# Side-chain swaps in a nanobody against an Hpt domain-containing protein

The target is an Hpt domain-containing protein from Gammaproteobacteria.

Target sequence: MPDSINTQMVNDLKELMEDDFSILLETFISDANARLEDLQSAITNNDAEQLKQVAHAFKGSSANLGASKLSEICFSLENLGRESKLENAPAIYAELATEYHAVREYFTSLL

Starting nanobody, numbered sequentially rather than by an antibody scheme: QVQLVESGGGLVQPGRSLRLSCAASGYDISDEIMAWYRQAPGKQRELVASIVSYGITKYADSVKGRFTISRDNGKNTVYLQMNSLKPEDTAVYYCNVFSINYWGQGTQVTVSS

Computed backbone of the complex, before any changes:
């Protein structure tokens, strides 16, 4: 199991969603792949508002699936966007991408 | 501070309807998985209905076709419309925020002739 996933929460979600659990994970992965691209683009274009908004959405979906560390990193990017401190964003984005790939690998193993 | 306030319970005759509300404050529930549970005397708490942020809903078999869960993000509120109520629906109904495992204090629904 990757660190920073609340596996009890994932199991509880599987019981709650039943047949729709796979759809929830697939939707998360599809959206997250797009959000990673949007975050990188926002950083490249120095677009603080887009960085904030995309990071906020990614934070929420990560939290719902028990990906607590991923959600915390998203919160850090959201704050950088809110404060217009984009010079620090590339380092946090790299951390985000690493954590997301671990989370994606774990979630894919459950499909 | 997070608060969930359930309301709308009461005493009704079989076949009637009630609408429960769960108003959240101190926490934005727009992107949350929300659920209604119920607990009858002497029984374990059971899932009644759940809703995710993009609209997938789930219902217990015992309430399908009679109950509808919905949300109004503008009011930070989740609802449970309960139609064709039966005595076995008698319970305390609880609202739950899944990601933080937070519960309201519940609202009593009593269905009795």
């Amino acid at each position: 199991m990757p660190d920073s996933i609340n596996t009890q929460m994932v199991n509880d979600l599987k019981e709650l969603m039943e047949d729709d659990f796979s759809i929830l994970l697939e939707t998360f992965i599809s959206d997250a792949n797009a959000r990673l691209e949007d975050l990188q683009s926002a950083i490249t274009n120095n677009d603080a508002e887009q960085l904030k908004q995309v990071a906020h959405a990614f934070k929420g979906s990560s939290a719902n699936l028990g990906a607590s560390k991923l959600s915390e990193i998203c919160f850090s990017l959201e704050n950088l966007g809110r404060e217009s401190k984009l010079e620090n964003a590339p380092a946090i984005y790299a951390e985000l991408a690493t954590e997301y790939h671990a989370v994606r690998e774990y979630f894919t193993s459950l499909l | 501070q997070v608060q969930l306030v359930e309301s709308g319970g009461g005493l009704v005759q079989p076949g009637r309807s009630l609408r429960l509300s769960c108003a959240a404050s101190g926490y934005d529930i727009s992107d949350e998985i929300m659920a209604w549970y119920r607990q009858a005397p002497g029984k374990q708490r059971e899932l009644v209905a759940s809703i995710v942020s993009y609209g997938i809903t789930k219902y217990a078999d015992s309430v399908k076709g009679r109950f509808t869960i919905s949300r109004d993000n503008g009011k930070n509120t989740v609802y449970l419309q309960m139609n064709s109520l039966k005595p076995e629906d008698t319970a305390v109904y609880y609202c739950n925020v899944f990601s933080i495992n937070y519960w309201g204090q519940g609202t009593q629904v009593t269905v009795s002739s």

Every structure and every effect of a swap below is a computed prediction, not a measurement.

## The CDR loops

The first variant makes K58R in the binder's CDR2. The starting sequence, our initial template, has no reliable placement on the target, so K58 has no contacts to describe. Against that template, the predicted outcome is a wash. Trading one positive side chain for another leaves the placement just as uncertain, and the swap is dropped.

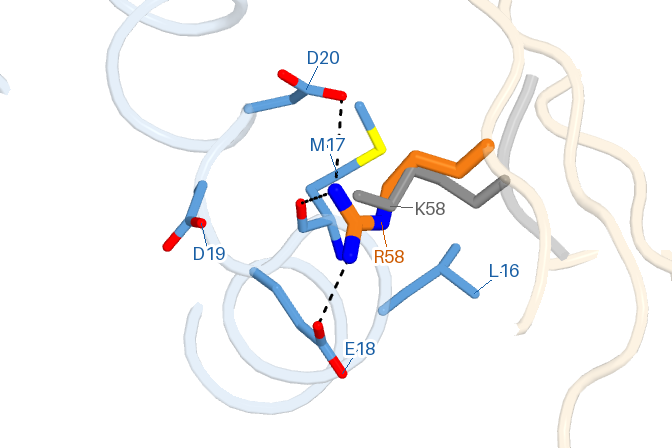
K58R near target residues L16 to D20, with the old side chain in gray, the new one in orange and the target's residues in blue. Dashes in these pictures mark polar contacts in a single prediction; the text goes by what most predictions agree on, which may be fewer bonds.

Next come Y54S and I56F in CDR2 with F98M in CDR3, again at positions without assignable partners. With these swaps, the binder is expected to bind worse than the template. There is still no trustworthy complex, so contacts cannot explain the loss.

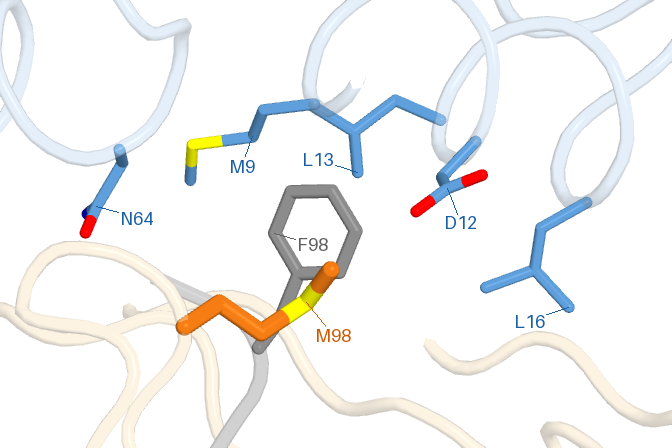
F98M beside target M9, D12, L13, L16 and N64.

Another variant combines S50V and K58Y in CDR2 with F98L in CDR3, on the same unplaced template. Carrying these, the nanobody is predicted to be a weaker binder. It finds no definite pose either, and none of the three swaps can be singled out.

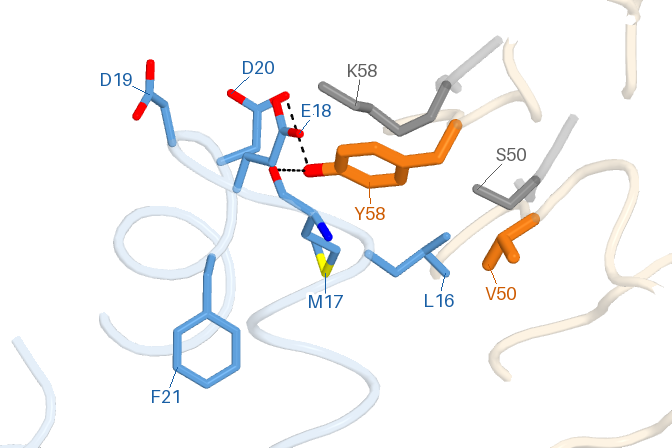
K58Y and S50V near target residues L16 to F21.

D31P replaces a CDR1 aspartate that has no established partner. When you put it in, predicted affinity roughly holds. Proline removes a charge and restricts the backbone, but the docking stays unresolved and the starting sequence remains the template.

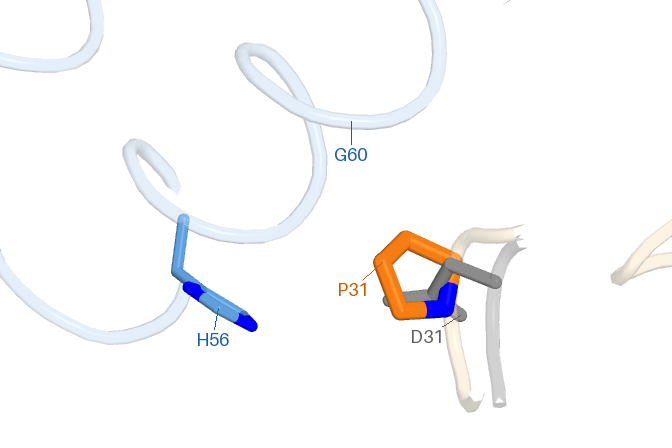
The binder's D31P swap with target H56 and G60.

## Position 33 in CDR1

I33T puts a smaller, more polar side chain in place of an isoleucine whose contacts are likewise undefined. The predicted result is a large gain, and this variant becomes the template. The binder now has a credible pose, with T33 just grazing target L13 and L16. Such light contact hardly explains the gain. Perhaps threonine lets the neighboring loops settle against the target in this sequence.

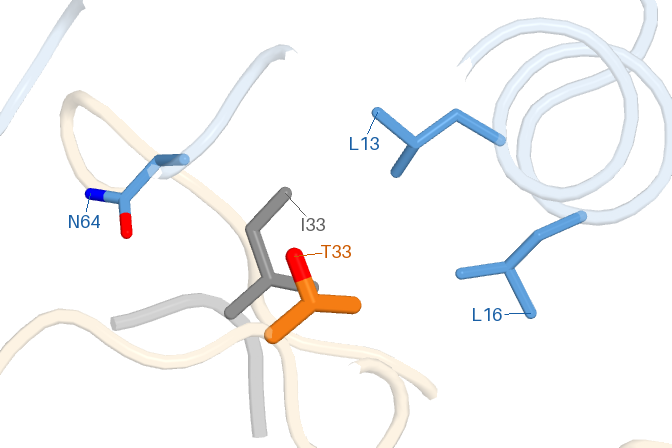
I33T with target L13, L16 and N64.

T33S takes a methyl group off the threonine that brushes target L13 and L16. Make this swap and the binder is expected to bind far worse, so T33 stays. The defined pose disappears. Serine keeps the hydroxyl, which suggests that being small and polar is not enough and that threonine's methyl or branched shape matters.

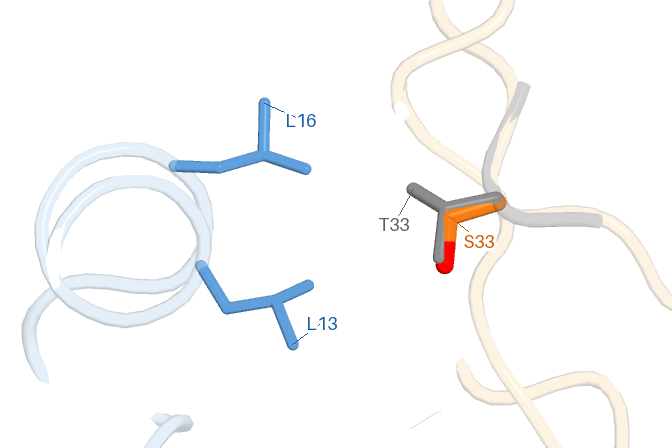
T33S laid onto the template's pose, beside target L13 and L16.

## CDR2 and its neighbors along the target helices

I56Y changes a CDR2 isoleucine that rests against target L24. With tyrosine there, the nanobody is predicted to be a much weaker binder than the template. It can no longer be placed reliably, possibly because a large ring with a polar tip fits poorly where a compact aliphatic group meets leucine.

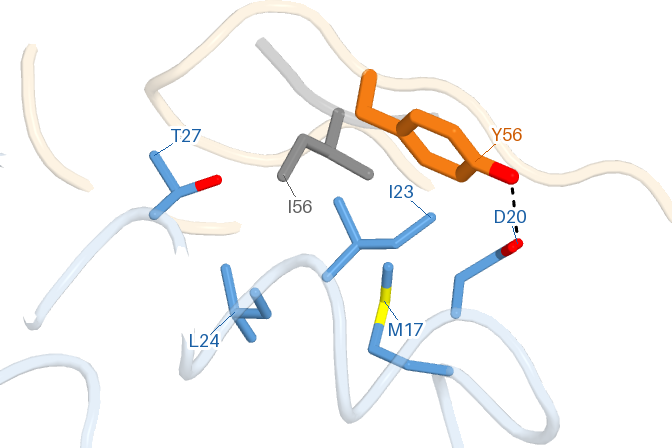
I56Y among target M17, D20, I23, L24 and T27.

The next variant combines E32D in CDR1 with S53L and K58R in CDR2. In the template, E32 skims target N64, S53 hydrogen bonds to that same asparagine, and K58 lies against target M17 and E18, forming a salt bridge with the latter. With all three in, predicted affinity rises, and this becomes the template.

Binder D32 now packs against target N64, and L53 against target S61 and L65. R58 keeps the lysine's contacts while adding a salt bridge to target D20 and a hydrogen bond to the backbone of target M17. Binder I56 also picks up target M17. Leucine plausibly buries more surface, and arginine's broad guanidinium can serve several partners at once, but this variant does not separate their contributions.

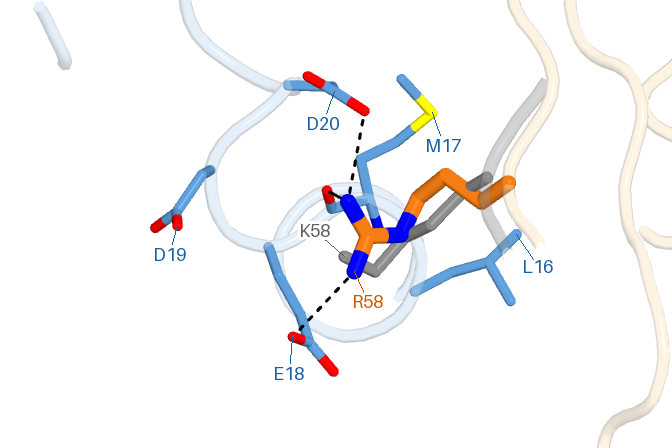
K58R with target L16, M17, E18, D19 and D20.

D32Q, Y54F and T57I go in together. Binder D32 sits against target N64, Y54 lies across target L24, T27, F28 and D31, and T57 only brushes target D20. Relative to the template, the computed outcome is a loss. Q32 makes only glancing contact with target N64, F54 keeps the tyrosine's packing partners, and I57 has no consistent contact. The looser fit at position 32 is a reasonable suspect, though the other swaps may contribute.

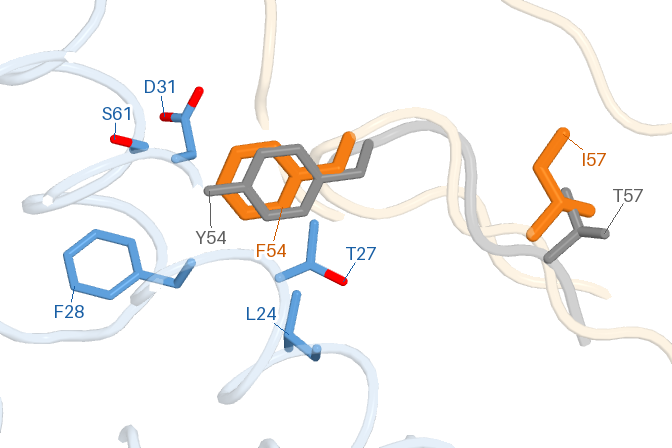
Y54F and T57I with target L24, T27, F28, D31 and S61.

I56V shortens the binder side chain that spans target M17 and L24. If you make it, the binder is predicted to bind worse. V56 still reaches target M17 but loses L24. Taken with the tyrosine result, this suggests a narrow size preference, with valine too short and tyrosine too bulky.

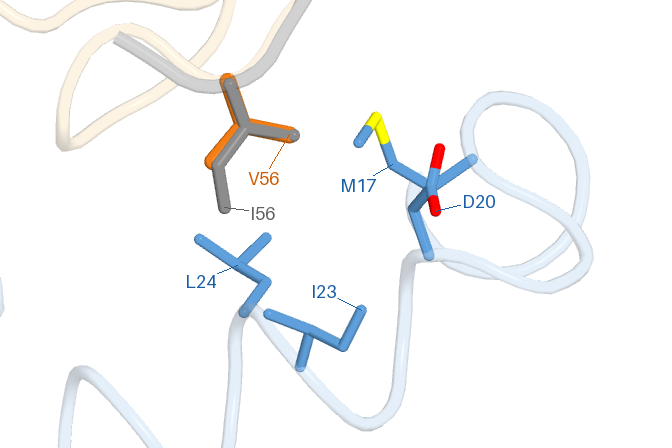
I56V beside target M17, D20, I23 and L24.

R58M replaces the arginine that pairs with target E18 and D20 and hydrogen bonds to the backbone of target M17. Carrying methionine, the nanobody is modelled as a far weaker binder, and its pose becomes uncertain. Methionine is long and flexible but offers neither a charge nor a side-chain hydrogen bond donor, so reach alone seems insufficient at this acidic patch.

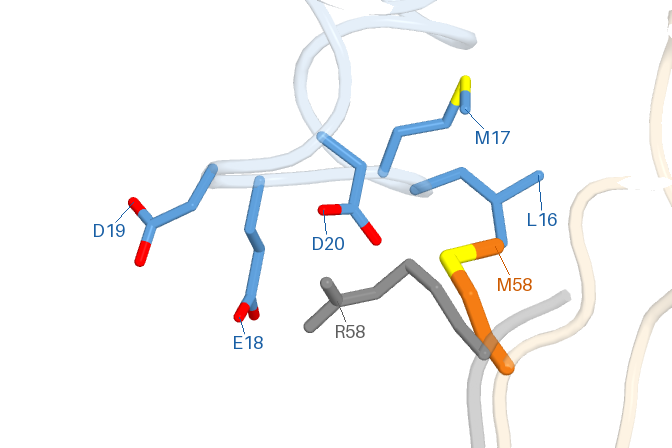
R58M near target residues L16 to D20.

T33Y, Y54S and F98V alter all three CDRs. Binder T33 lightly touches target L13 and L16, Y54 covers target L24, T27, F28 and D31, and F98 leans on target D12, L13 and L16. When these go in, predicted affinity falls sharply, and no dependable pose remains. Removing two aromatic rings probably costs packing, while the new ring at 33 may crowd the interface, but the effects cannot be told apart.

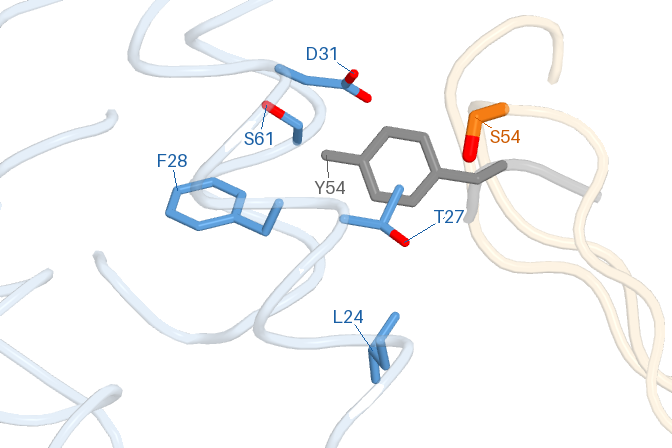
Y54S with target L24, T27, F28, D31 and S61.

R58L puts a branched hydrophobic residue in place of the arginine that engages target M17, E18 and D20. The predicted outcome against the template is a large loss. As with methionine, the binder has no clear placement, which strengthens the inference that position 58 needs its charge and hydrogen bonding.

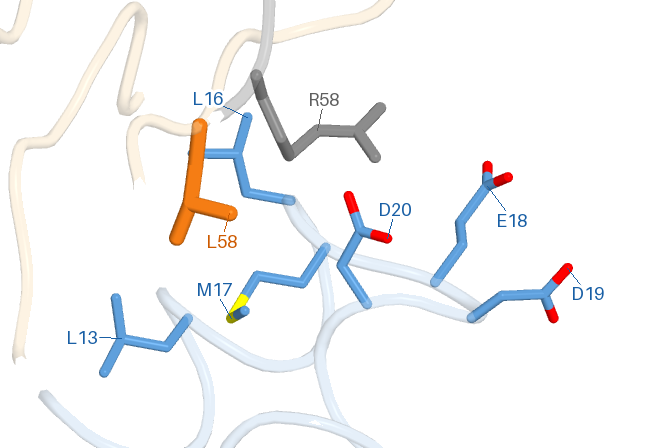
R58L with target L13 and residues L16 to D20.

L53S restores the starting serine where leucine packs against target S61 and L65. With this swap alone, the binder is expected to bind far worse. S53 makes a backbone hydrogen bond with target N64, but the leucine's packing is gone, and binder I56 loses target M17. The hydrogen bond apparently cannot replace that packing, and L53 may also help seat the rest of CDR2.

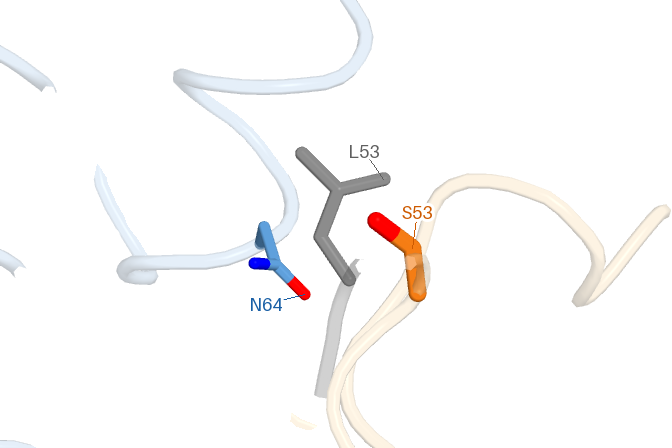
L53S beside target N64, with the template laid onto the variant's pose.

Another variant joins L53S to V52T in CDR2 and I100V in CDR3. Binder V52 rests on target M17, L53 contacts target S61 and L65, and I100 has no lasting partner. Carrying the three, the nanobody is predicted to be a much weaker binder, with no convincing pose. L53S is damaging by itself and could account for this. A hydroxyl next to target M17 may add to the cost, but that is not isolated.

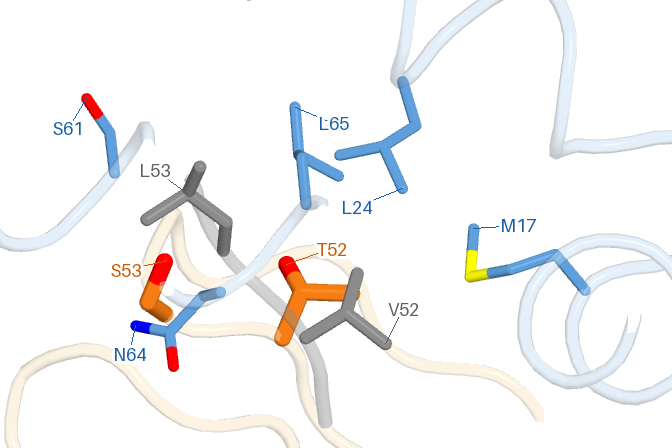
L53S and V52T laid onto the template's pose, with target M17, L24, S61, N64 and L65.

## The surface around target L13, L16 and M17

T33I, L53S and S99A come as a set. Binder T33 grazes target L13 and L16, L53 sits on target S61 and L65, and S99 in CDR3 just reaches target M9. Put these in and predicted affinity drops steeply. The complex is too uncertain to read contacts from, and because L53S is present, the result says little about the other two swaps.

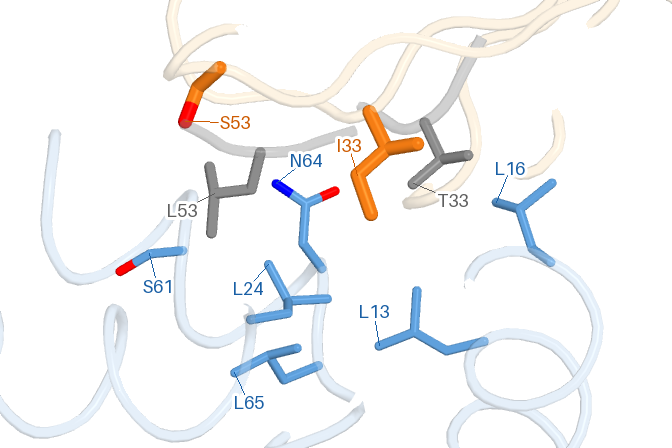
T33I and L53S with target L13, L16, L24, S61, N64 and L65.

The next variant combines T33I with S50L and T57I in CDR2. All three old residues make only slight contact: T33 with target L13 and L16, S50 with target L16, and T57 with target D20. The computed outcome is a gain, and all three swaps enter the template.

I33 packs against target L13 and N64 and makes a backbone hydrogen bond with the latter. L50 settles onto target L16, while I57 has no persistent contact. Elsewhere, binder D32 gains a hydrogen bond to target N64, R58 gains one to the backbone of target L16, and L53 trades target L65 for N64. Binder D31 loses its backbone hydrogen bond with target N64.

Fuller hydrophobic contact with the target's leucines is a likely reason, though no single swap can take the credit. Notice that I33 is the starting residue, whose replacement helped so much earlier. Its value seems to depend on its neighbors, which now include L50 and L53.

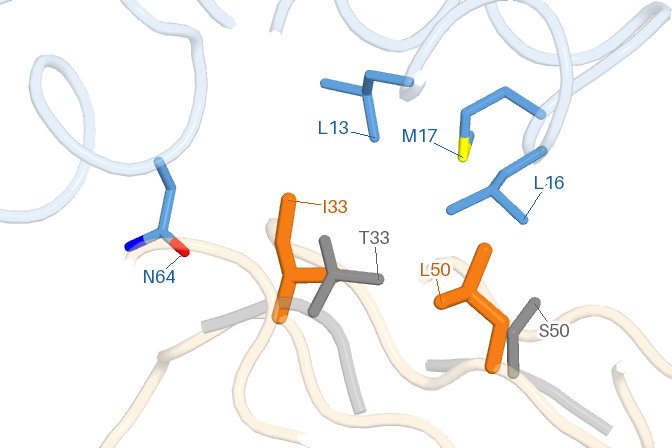
T33I and S50L with target L13, L16, M17 and N64.

L50V, V52H and R58N all fall in CDR2. Binder L50 contacts target L16, and V52 contacts target M17 and L24. R58 forms salt bridges with target E18 and D20 and hydrogen bonds to the target backbone at L16 and M17. If these swaps are made, the binder is predicted to bind far worse, so the template stands.

V50 still touches target L16, and H52 packs against target L13, M17 and L24. N58 lies on target L16 and M17 and hydrogen bonds to target D20, but the salt bridges and backbone bonds are gone. Binder F98 also loses target D12 and L16, while S99 gains target A63. Losing arginine is a plausible cause given R58M and R58L, although histidine may also sit poorly among hydrophobic residues.

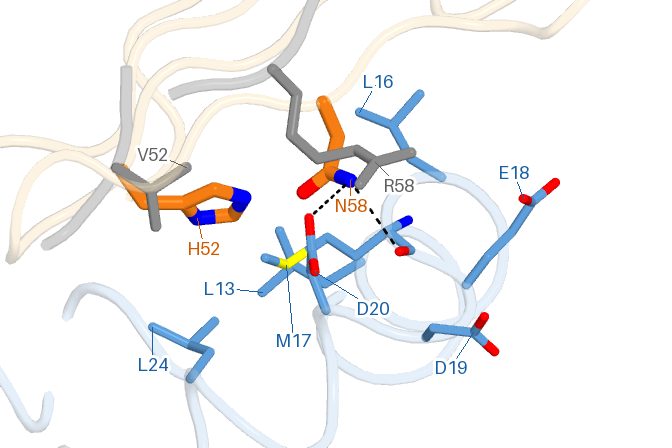
R58N and V52H with target L13, residues L16 to D20, and L24.

## What the target wants across the interface

The best design overall carries E32D, S50L, S53L, T57I and K58R, with position 33 back at isoleucine. It has a confidently modelled interface and is predicted to bind far better than the start.

Final sequence: QVQLVESGGGLVQPGRSLRLSCAASGYDISDDIMAWYRQAPGKQRELVALIVLYGIIRYADSVKGRFTISRDNGKNTVYLQMNSLKPEDTAVYYCNVFSINYWGQGTQVTVSS

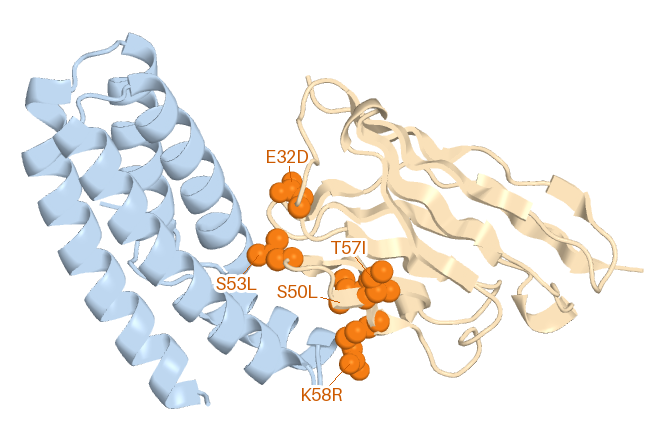
The whole final complex, with the target in pale blue, the binder in pale orange and side chains that differ from the start as orange spheres.

The predictions favor a binder that covers the target's hydrophobic helical surface, mainly with CDR2, and places a positive charge at its acidic edge. Single swaps give the clearest support to three binder positions. Position 58 favors arginine, which reaches target E18, D20 and the nearby backbone. Position 53 favors leucine over serine beside target S61 and N64. Position 56 favors isoleucine, which is long enough to span target M17 and L24.

The other preferences rest mostly on combined swaps and modelled contacts. Aliphatic binder residues I33, L50 and V52, helped by framework L47, cover target L13, L16, M17 and L24. Aromatic Y54 lies over target L24, T27, F28 and D31, and F98 over target M9, D12, L13 and L16. Short, polar D32 hydrogen bonds to target N64, which binder S99 also touches. Binder I57 may simply be a passenger.

The predictions argue against uncharged replacements at 58, serine at 53, and valine or tyrosine at 56. Less directly, they discourage stripping the rings from 54 and 98. At 33 they favor a beta-branched residue over serine, with the choice between threonine and isoleucine apparently set by the surrounding side chains.